The target is a bacterial thioredoxin-dependent peroxiredoxin.

Target sequence: MVWIPGFGRYKAQPGNRVGDHAPDFTLKDDGGHDVTLSHEVGERPVVLVFYPRAGSPICTRQMCSLRDGWGELTARARVFGISYDDVDAIRRFKHDEKLPFVLLSDSDKSVARKYGVHGTFAPARVTFVIDSSGKIESVIEHIKAGDHAAQILASLPRDAGA

Starting minibinder sequence: SPREEAEEFVAQGEARLPYYSREELETVLEHIDIMIDPFRGEKDEEMLEILRRFREQVLRRLQ

Here is the predicted structure of the unmutated complex.
Amino acid sequence: MVWIPGFGRYKAQPGNRVGDHAPDFTLKDDGGHDVTLSHEVGERPVVLVFYPRAGSPICTRQMCSLRDGWGELTARARVFGISYDDVDAIRRFKHDEKLPFVLLSDSDKSVARKYGVHGTFAPARVTFVIDSSGKIESVIEHIKAGDHAAQILASLPRDAGA
Amino acid sequence: SPREEAEEFVAQGEARLPYYSREELETVLEHIDIMIDPFRGEKDEEMLEILRRFREQVLRRLQ
Repeated sequence: MVWIPGFGRYKAQPGNRVGDHAPDFTLKDDGGHDVTLSHEVGERPVVLVFYPRAGSPICTRQMCSLRDGWGELTARARVFGISYDDVDAIRRFKHDEKLPFVLLSDSDKSVARKYGVHGTFAPARVTFVIDSSGKIESVIEHIKAGDHAAQILASLPRDAGA
Repeated sequence: SPREEAEEFVAQGEARLPYYSREELETVLEHIDIMIDPFRGEKDEEMLEILRRFREQVLRRLQ
């Protein structure tokens, strides 16, 4: 995938590598309510899907992949999509594409900076998988928009035996 | 700056334009459209003109 100036790419830094504790944050969701990452960690892995723009054709294909695979995804993980779009834009995107998972607004770009995916115009298309202890289990940098659900499922922590 | 990043993007894009795959062209177009989105409220008309001209070149490659 070609890096484009002004758009983010994954830049390894303290706090965003596999094995690091994921940086905490609070963002507004598509309903205008606060979501705090540390409050969502514990029961299941948490998946953070950074994407460039609500409603773009590529982002739509990517998010529709997650919607179409939702049965298996929701059984194994909590999924949050994150972009710079405001609450109204992510609400419209979720409604128009019938997305069953939560979208978060990083309109001041602070969370993209914490995760090393910041770009002036948009965050990088990067997905973080966070295990139930709050550590980053994997970073998916090469997103295949139509196959993204399968990419996430392949990177989830294995179920522990009893 | 946003202006400098947009200028660098177009310069790199024009140099690479004959070599982009269709998937890469679609990605480039997505990024142009993010930068010129009217809801961004960008007021740098010179930057917008440079991006619109490059957008036309990308669209011609996608025909």

All structures and binding effects here come from computation, and none has been measured.

Design 1 makes three changes in the binder's second helix, Glu30Arg+Ile34Glu+Met35Gln. Glu30 hydrogen-bonds to the target's Ser56, lies against Ile58 and forms a salt bridge with Arg125. Ile34 nestles among the target's Phe7, Pro52, Arg53, Phe121 and Ala122, and Met35 meets the same two phenylalanines. This variant is predicted to bind far worse than the start, and the model cannot place it reliably on the target. Reversing a charge and making two hydrophobic side chains polar could each do harm, but this design cannot separate their effects.

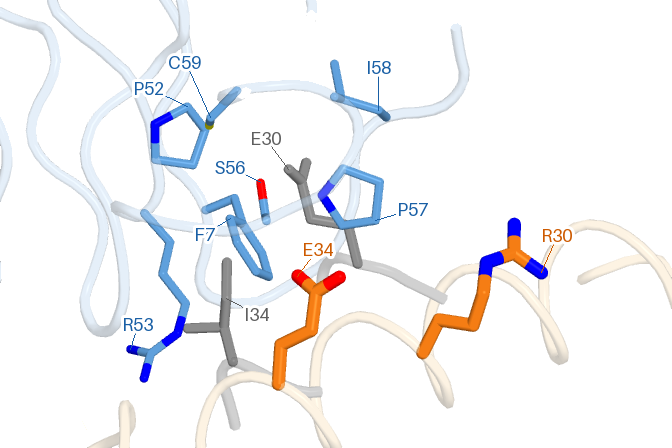
Binder changes Ile34Glu and Glu30Arg near the target's Phe7, Pro52, Arg53, Ser56 and Ile58, with old side chains in gray, new ones in orange and target residues in blue. In every panel, a dashed line is a polar contact in that particular model; only those that persist from model to model count as bonds in the text.

Design 2 tries Glu30Ser on the starting sequence, replacing the glutamate that reaches the target's Ser56, Ile58 and Arg125. The predicted association is weaker than that of the start. Ser30 only grazes Ser56 and Ile58, and both the hydrogen bond and the salt bridge are gone. Serine is polar, but it probably lacks the length and charge this site calls for.

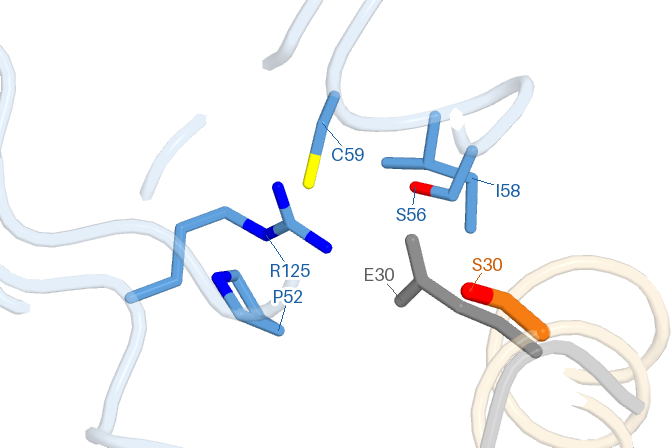
Glu30Ser beside the target's Ser56, Ile58 and Arg125.

Design 3 takes Ile34Glu alone, at the position surrounded by the target's Phe7, Pro52, Arg53, Phe121 and Ala122. The change seems to hurt predicted binding badly, leaving no dependable model of the complex. A glutamate might in principle pair with Arg53, but the surroundings are mostly nonpolar. Stripping water from a carboxylate to bury it there is likely to be costly.

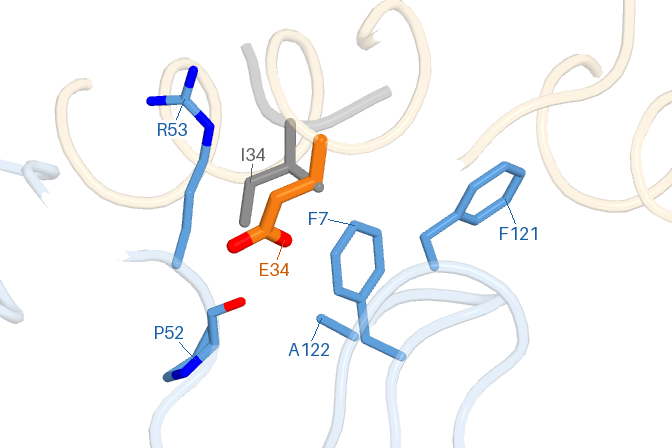
Ile34Glu among the target's Phe7, Pro52, Arg53, Phe121 and Ala122.

Design 4 introduces Tyr20His in the binder's loop, where tyrosine just brushes the target's Val2. The binder is now expected to bind less readily than the start. His20 keeps no consistent contact with the target. So faint an original contact hardly explains the decline, though tyrosine may also help support the loop.

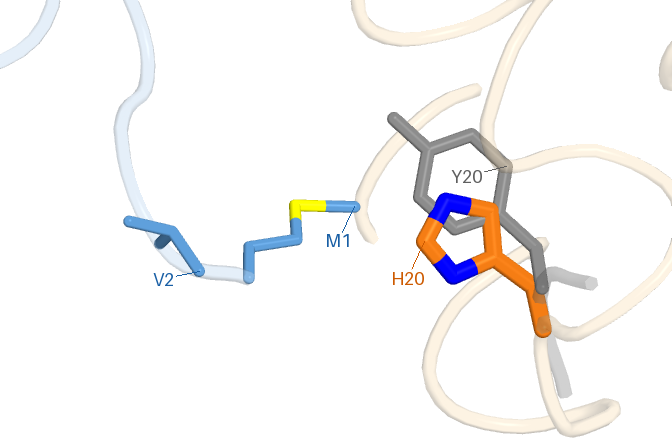
Tyr20His near the target's Met1 and Val2.

Design 5 makes Gln12Phe in the first helix, where glutamine rests against the target's Pro5. This mutant should, by prediction, bind more avidly than the start. Phe12 still meets Pro5, and aromatic rings often sit well against proline, which may explain the gain. Elsewhere, the binder's Phe9 picks up the target's Phe7 and its Pro38 picks up Phe121, while its Pro2 leaves Thr120. Gln12Phe is carried forward, making this design the current lead.

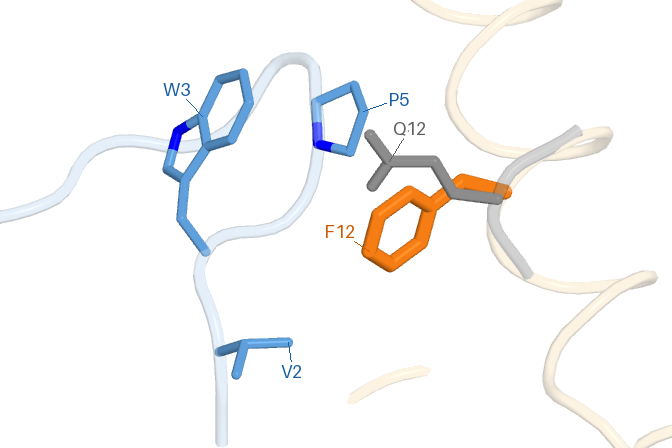
Gln12Phe beside the target's Val2, Trp3 and Pro5.

Design 6 applies Phe9Ile to the current lead, whose Phe9 touches the target's Ile4 and Phe7. The modelled binding is worse. Ile9 keeps Ile4 but trades Phe7 for Pro5, and the binder shifts on the target. Its Pro2 loses Phe121, and its Glu5 loses Gly6 and a hydrogen bond to Thr120. The binder's Arg40 gains a salt bridge with the target's Asp85 but also approaches the like-charged Arg53. Hydrophobicity alone appears insufficient at position 9, where the larger, flat ring may help seat the first helix.

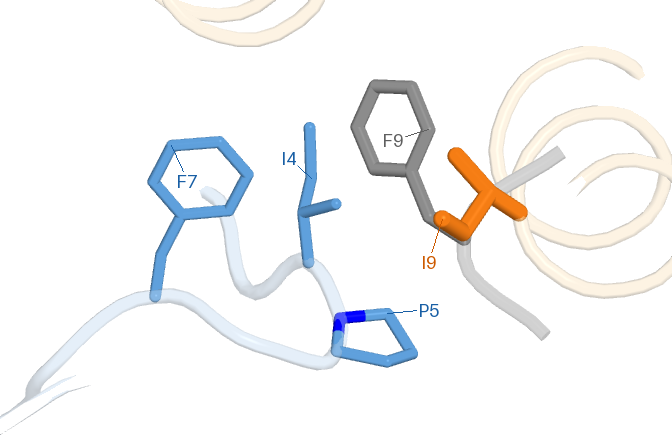
Phe9Ile near the target's Ile4, Pro5 and Phe7.

Design 7 combines Ala6Met+Glu30Ala+Asp37Glu. In the current lead, Ala6 lightly touches the target's Phe121, Asp37 forms a salt bridge with Arg53, and Glu30 contacts Pro52, Ser56, Ile58 and Arg125. The computed association is far weaker than the current lead's, with no trustworthy placement of the binder. Losing the carboxylate at position 30 is a plausible cause, given the serine result, but the longer side chains at positions 6 and 37 could also contribute.

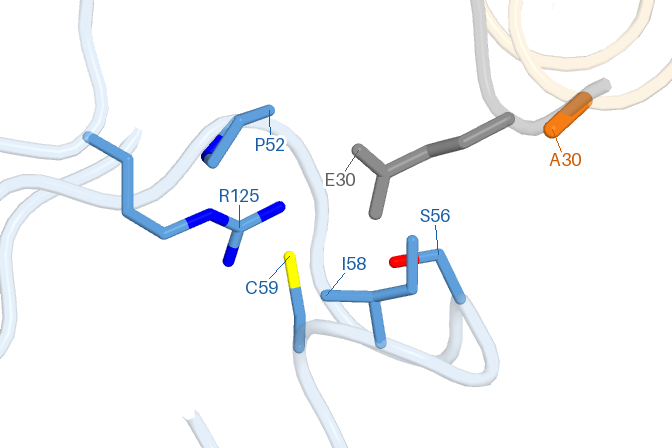
Glu30Ala near the target's Pro52, Ser56, Ile58 and Arg125.

Design 8 tests Glu30Arg by itself, again replacing the partner of the target's Ser56 and Arg125. The change seems to do severe harm to predicted binding, and the binder's position becomes uncertain. A positive charge facing Arg125 would presumably turn attraction into repulsion. Two of the changes in design 1 have now each proved very damaging alone, so that design tells us little about Met35Gln.

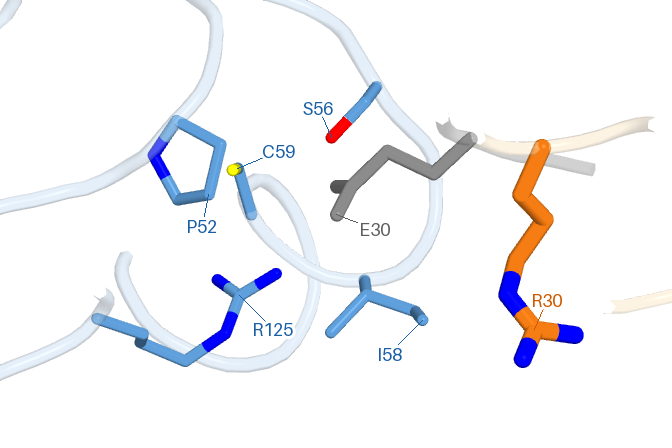
Glu30Arg near the target's Ser56, Ile58 and Arg125.

Design 9 makes Glu26Asp in the second helix, where glutamate forms a salt bridge with the target's Arg61. The binder is now predicted to bind less readily than the current lead. Asp26 loses the bridge and only skims the target's Ile58, while the binder's Pro38 parts from Phe121. Since the charge is unchanged, reach is the likely issue: aspartate is one methylene group shorter.

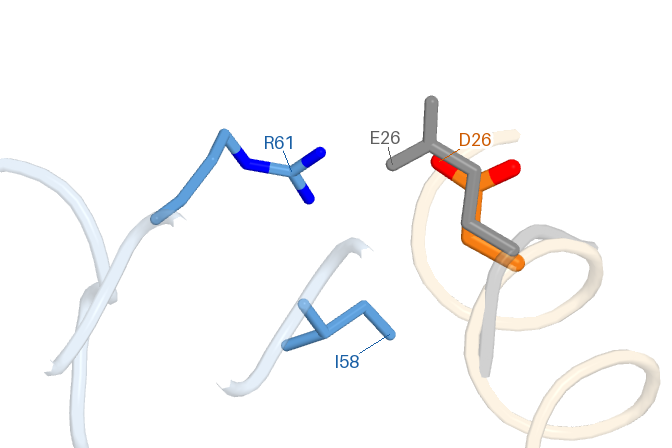
Glu26Asp beside the target's Ile58 and Arg61.

Design 10 introduces Glu5Met in the first helix. Glu5 lies against the target's Gly6 and Thr120 and hydrogen-bonds to the latter. The mutant is expected to bind less avidly than the current lead. Met5 spreads over the target's Pro5, Gly6, Thr120 and Phe121, and the binder's Glu24 and Arg40 gain hydrogen bonds to the target's backbone. However, the bond to Thr120 disappears, and the binder's Phe9, Phe12 and Thr27 lose Phe7, Pro5 and Met1, respectively. Broader nonpolar contact at this position apparently does not repay those losses.

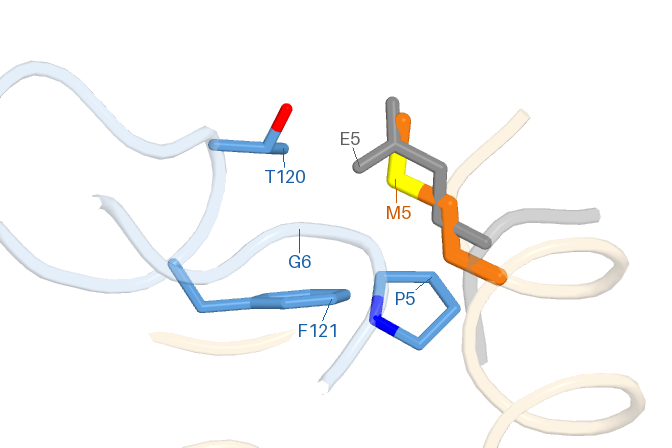
Glu5Met among the target's Pro5, Gly6, Thr120 and Phe121.

Design 11 tries Glu30Leu, where glutamate lies along the target's Pro52 and Ile58 while bonding to Ser56 and Arg125. Here the prediction is much worse binding, with no well-defined complex. Leucine could suit the proline and isoleucine, but it can make neither polar interaction. Together with serine and arginine, it suggests that the site needs a negative charge, and that neither polarity nor bulk can stand in for one.

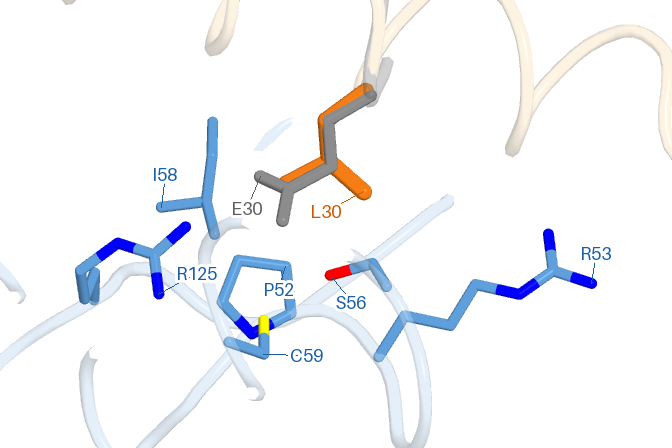
Glu30Leu near the target's Pro52, Ser56, Ile58 and Arg125.

Design 12 combines Pro2Ala+His31Ala+Pro38His. The binder's Pro2, in the first helix, and Pro38, in the second, both touch the target's Phe121, while His31 meets Ile4 and Phe7. The modelled association is stronger than in the current lead. Each new residue keeps its predecessor's partners. The binder's Glu5 and Phe9 gain the target's Pro5, and Asp37 settles against Arg53. Meanwhile Phe9 loses Phe7, Phe12 loses Pro5, and Glu5 no longer lies against Thr120, though it keeps the hydrogen bond.

Alanine may suit the nonpolar patch at position 31 better than histidine, and removing a proline may steady the second helix. No change is tested alone, so none can take the credit. All three join Gln12Phe in the new current lead.

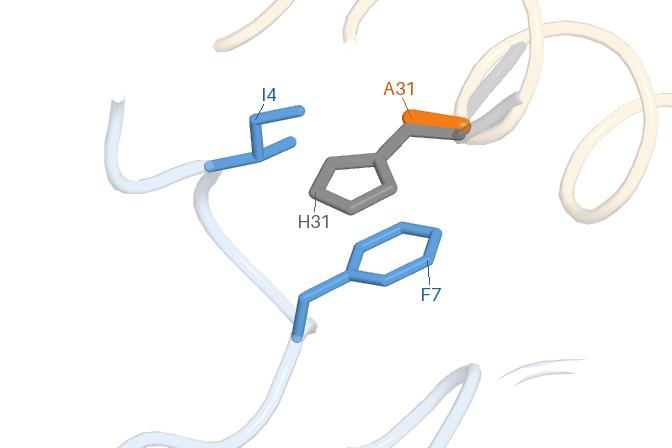
His31Ala facing the target's Ile4 and Phe7.

Design 13 makes Ala2Trp, where the newly placed alanine touches the target's Phe121. The change seems to hurt greatly in the prediction. Trp2 covers the target's Pro5, Gly6, Thr120 and Phe121, and new contacts link the binder's Glu24 to Met1 and its Asp33 to Arg53. But the binder's Glu5 loses Gly6 and its hydrogen bond to Thr120, and Glu8 loses Pro5. The large ring probably crowds its neighbors off a surface they already use well.

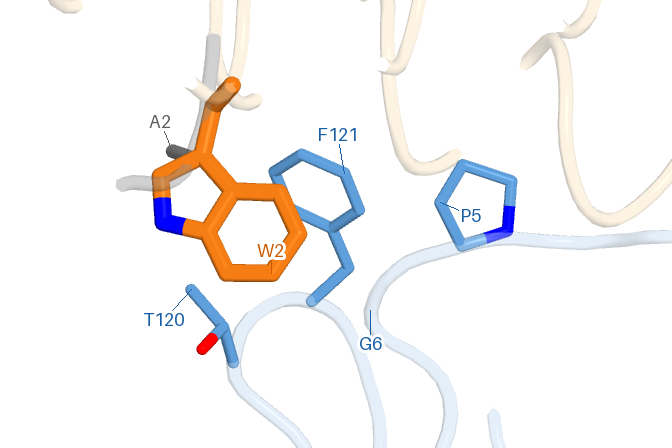
Ala2Trp against the target's Pro5, Gly6, Thr120 and Phe121.

Design 14 combines Phe9Ile+Ala31Gly+Met35Tyr. In the current lead, Phe9 contacts the target's Ile4 and Pro5, Ala31 contacts Ile4 and Phe7, and Met35 contacts Phe7 and Phe121. The binder is now expected to bind far less readily, and the model finds no convincing arrangement for it. Phe9Ile was already unfavorable in an earlier background. Glycine may also loosen the helix, and tyrosine may fit poorly where methionine can flex, but their shares are unknown.

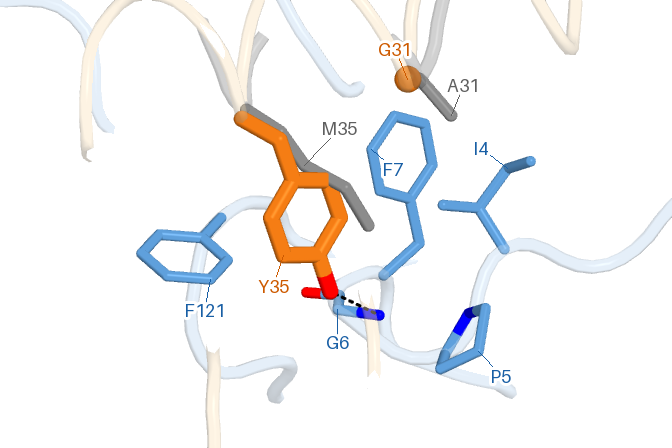
Met35Tyr and Ala31Gly near the target's Ile4, Phe7 and Phe121.

Design 15 makes Glu26Leu+Thr27Ala+Glu30Asp along the second helix. Glu26 touches the target's Ile58 and pairs with Arg61, Thr27 touches Val2, and Glu30 engages Pro52, Ser56, Ile58 and Arg125. This mutant is predicted to bind far less avidly than the current lead. Leu26 has no lasting target contact, and Ala27 only brushes Val2 and Ile4. Asp30 keeps Ile58 and the hydrogen bond to Ser56 but loses Pro52 and Arg125, and the binder's Asp37 no longer lies against Arg53. Losing the salt bridges at both 26 and 30 is a likely reason for the large drop.

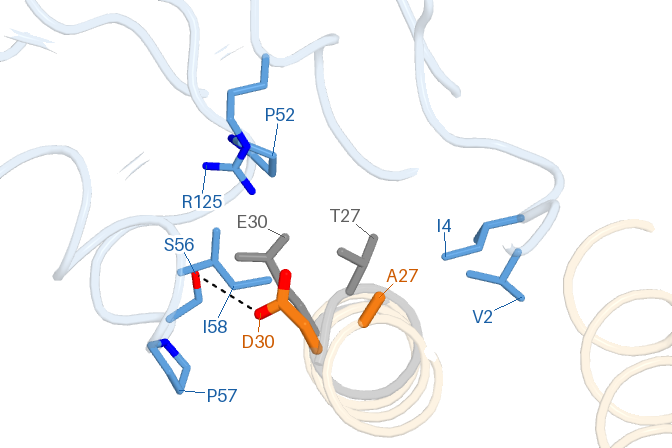
Glu30Asp and Thr27Ala near the target's Val2, Ile4, Ser56, Ile58 and Arg125.

Design 16 combines Ala31Met+Met35Phe+His38Tyr. Ala31 faces the target's Ile4 and Phe7, Met35 touches Phe7 and Phe121, and His38 touches Phe121. The computed binding is far worse than the current lead's. The binder shifts, with Met31 now meeting Gly6, Phe7 and Phe121, while Phe35 and Tyr38 meet only Phe121. The binder's Ala2 loses Phe121 and its Glu5 loses Pro5 and Gly6, although other contacts form, including Phe12 with Pro5. Enlarging three side chains on one helical face probably overfills this part of the interface.

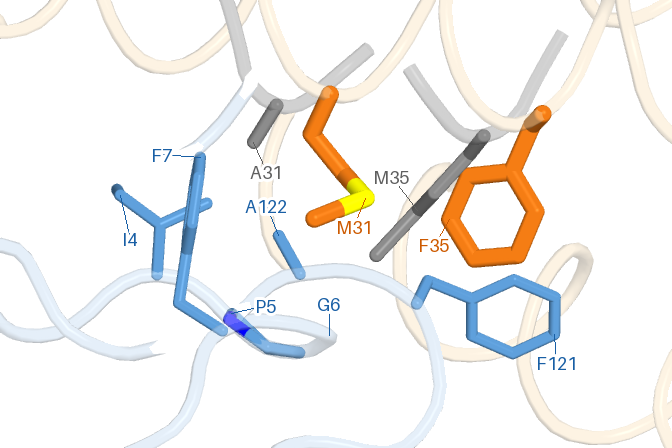
Ala31Met and Met35Phe near the target's Ile4, Gly6, Phe7 and Phe121.

Design 17 makes Glu8Leu+Glu30Asp+Phe39Gln. The binder's Glu8 rests on the target's Pro5, Phe39 rests on Phe121, and Glu30 has its usual partners, including Ser56 and Arg125. The predicted association is weaker than in the current lead. Leu8 keeps Pro5, Gln39 retains only a glancing contact with Phe121, and the binder's Asp37 again stops lying against Arg53. As before, Asp30 bonds to Ser56 but misses Arg125. Aspartate thus looks too short for that bridge, though the lost aromatic contact may also matter.

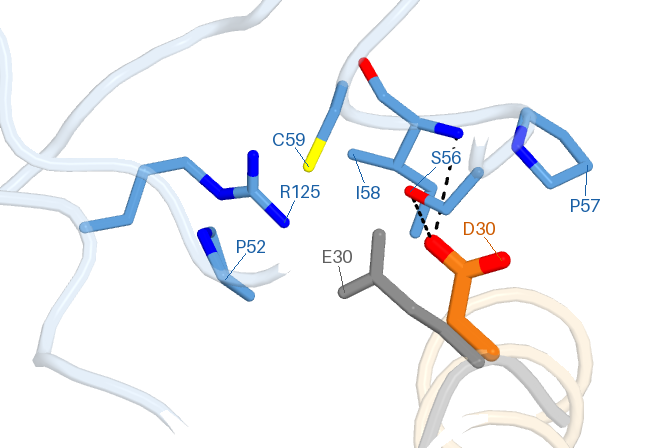
Glu30Asp near the target's Pro52, Ser56, Ile58 and Arg125.

Design 18 introduces Thr27Tyr, where threonine touches the target's Val2. The change seems to do essentially nothing to predicted binding. Tyr27 reaches the target's Met1 and Ile58 as well as Val2, so there appears to be room for a ring, but the added contacts bring no clear benefit. The current lead keeps Thr27.

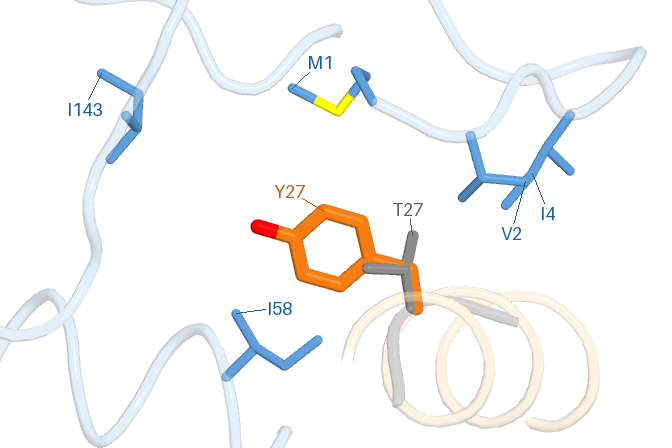
Thr27Tyr near the target's Met1, Val2 and Ile58.

The best design overall is design 12, which carries Pro2Ala+Gln12Phe+His31Ala+Pro38His. It is predicted to bind far better than the start, and its interface is modelled with confidence.

Final sequence: SAREEAEEFVAFGEARLPYYSREELETVLEAIDIMIDHFRGEKDEEMLEILRRFREQVLRRLQ

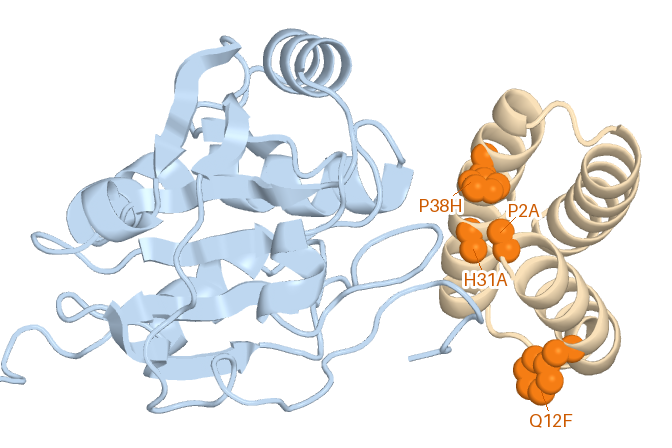
The whole final complex, with the target in pale blue, the binder in pale orange and the side chains that differ from the start as orange spheres.

The predictions favor a binder that combines a well-fitted hydrophobic surface with precisely placed acids. The binder's Ile34 occupies the mostly nonpolar site around the target's Phe7, Pro52 and Phe121, where glutamate is strongly disfavored. Ala31, Met35, His38 and Phe39 continue the cover over the target's Ile4, Phe7 and Phe121, although their individual contributions are untested. On the first helix, phenylalanine is preferred to isoleucine at position 9 and to glutamine at position 12, even though Phe12 has no steady target contact in the final model. In the loop, tyrosine is preferred to histidine at position 20.

Among the binder's polar residues, Glu30 has the strongest support, reaching both the target's Ser56 and Arg125. Glu26 appears to need its full length to pair with Arg61, and Glu5 supplies the hydrogen bond to Thr120. Asp37 bridges to Arg53, though it is never changed alone. The predictions argue against shortening or neutralizing these glutamates, reversing the charge at position 30, putting a large ring at position 2, or enlarging positions 31, 35 and 38 together. Extra bulk is tolerated at position 27, but touching more of the target does not by itself improve predicted binding.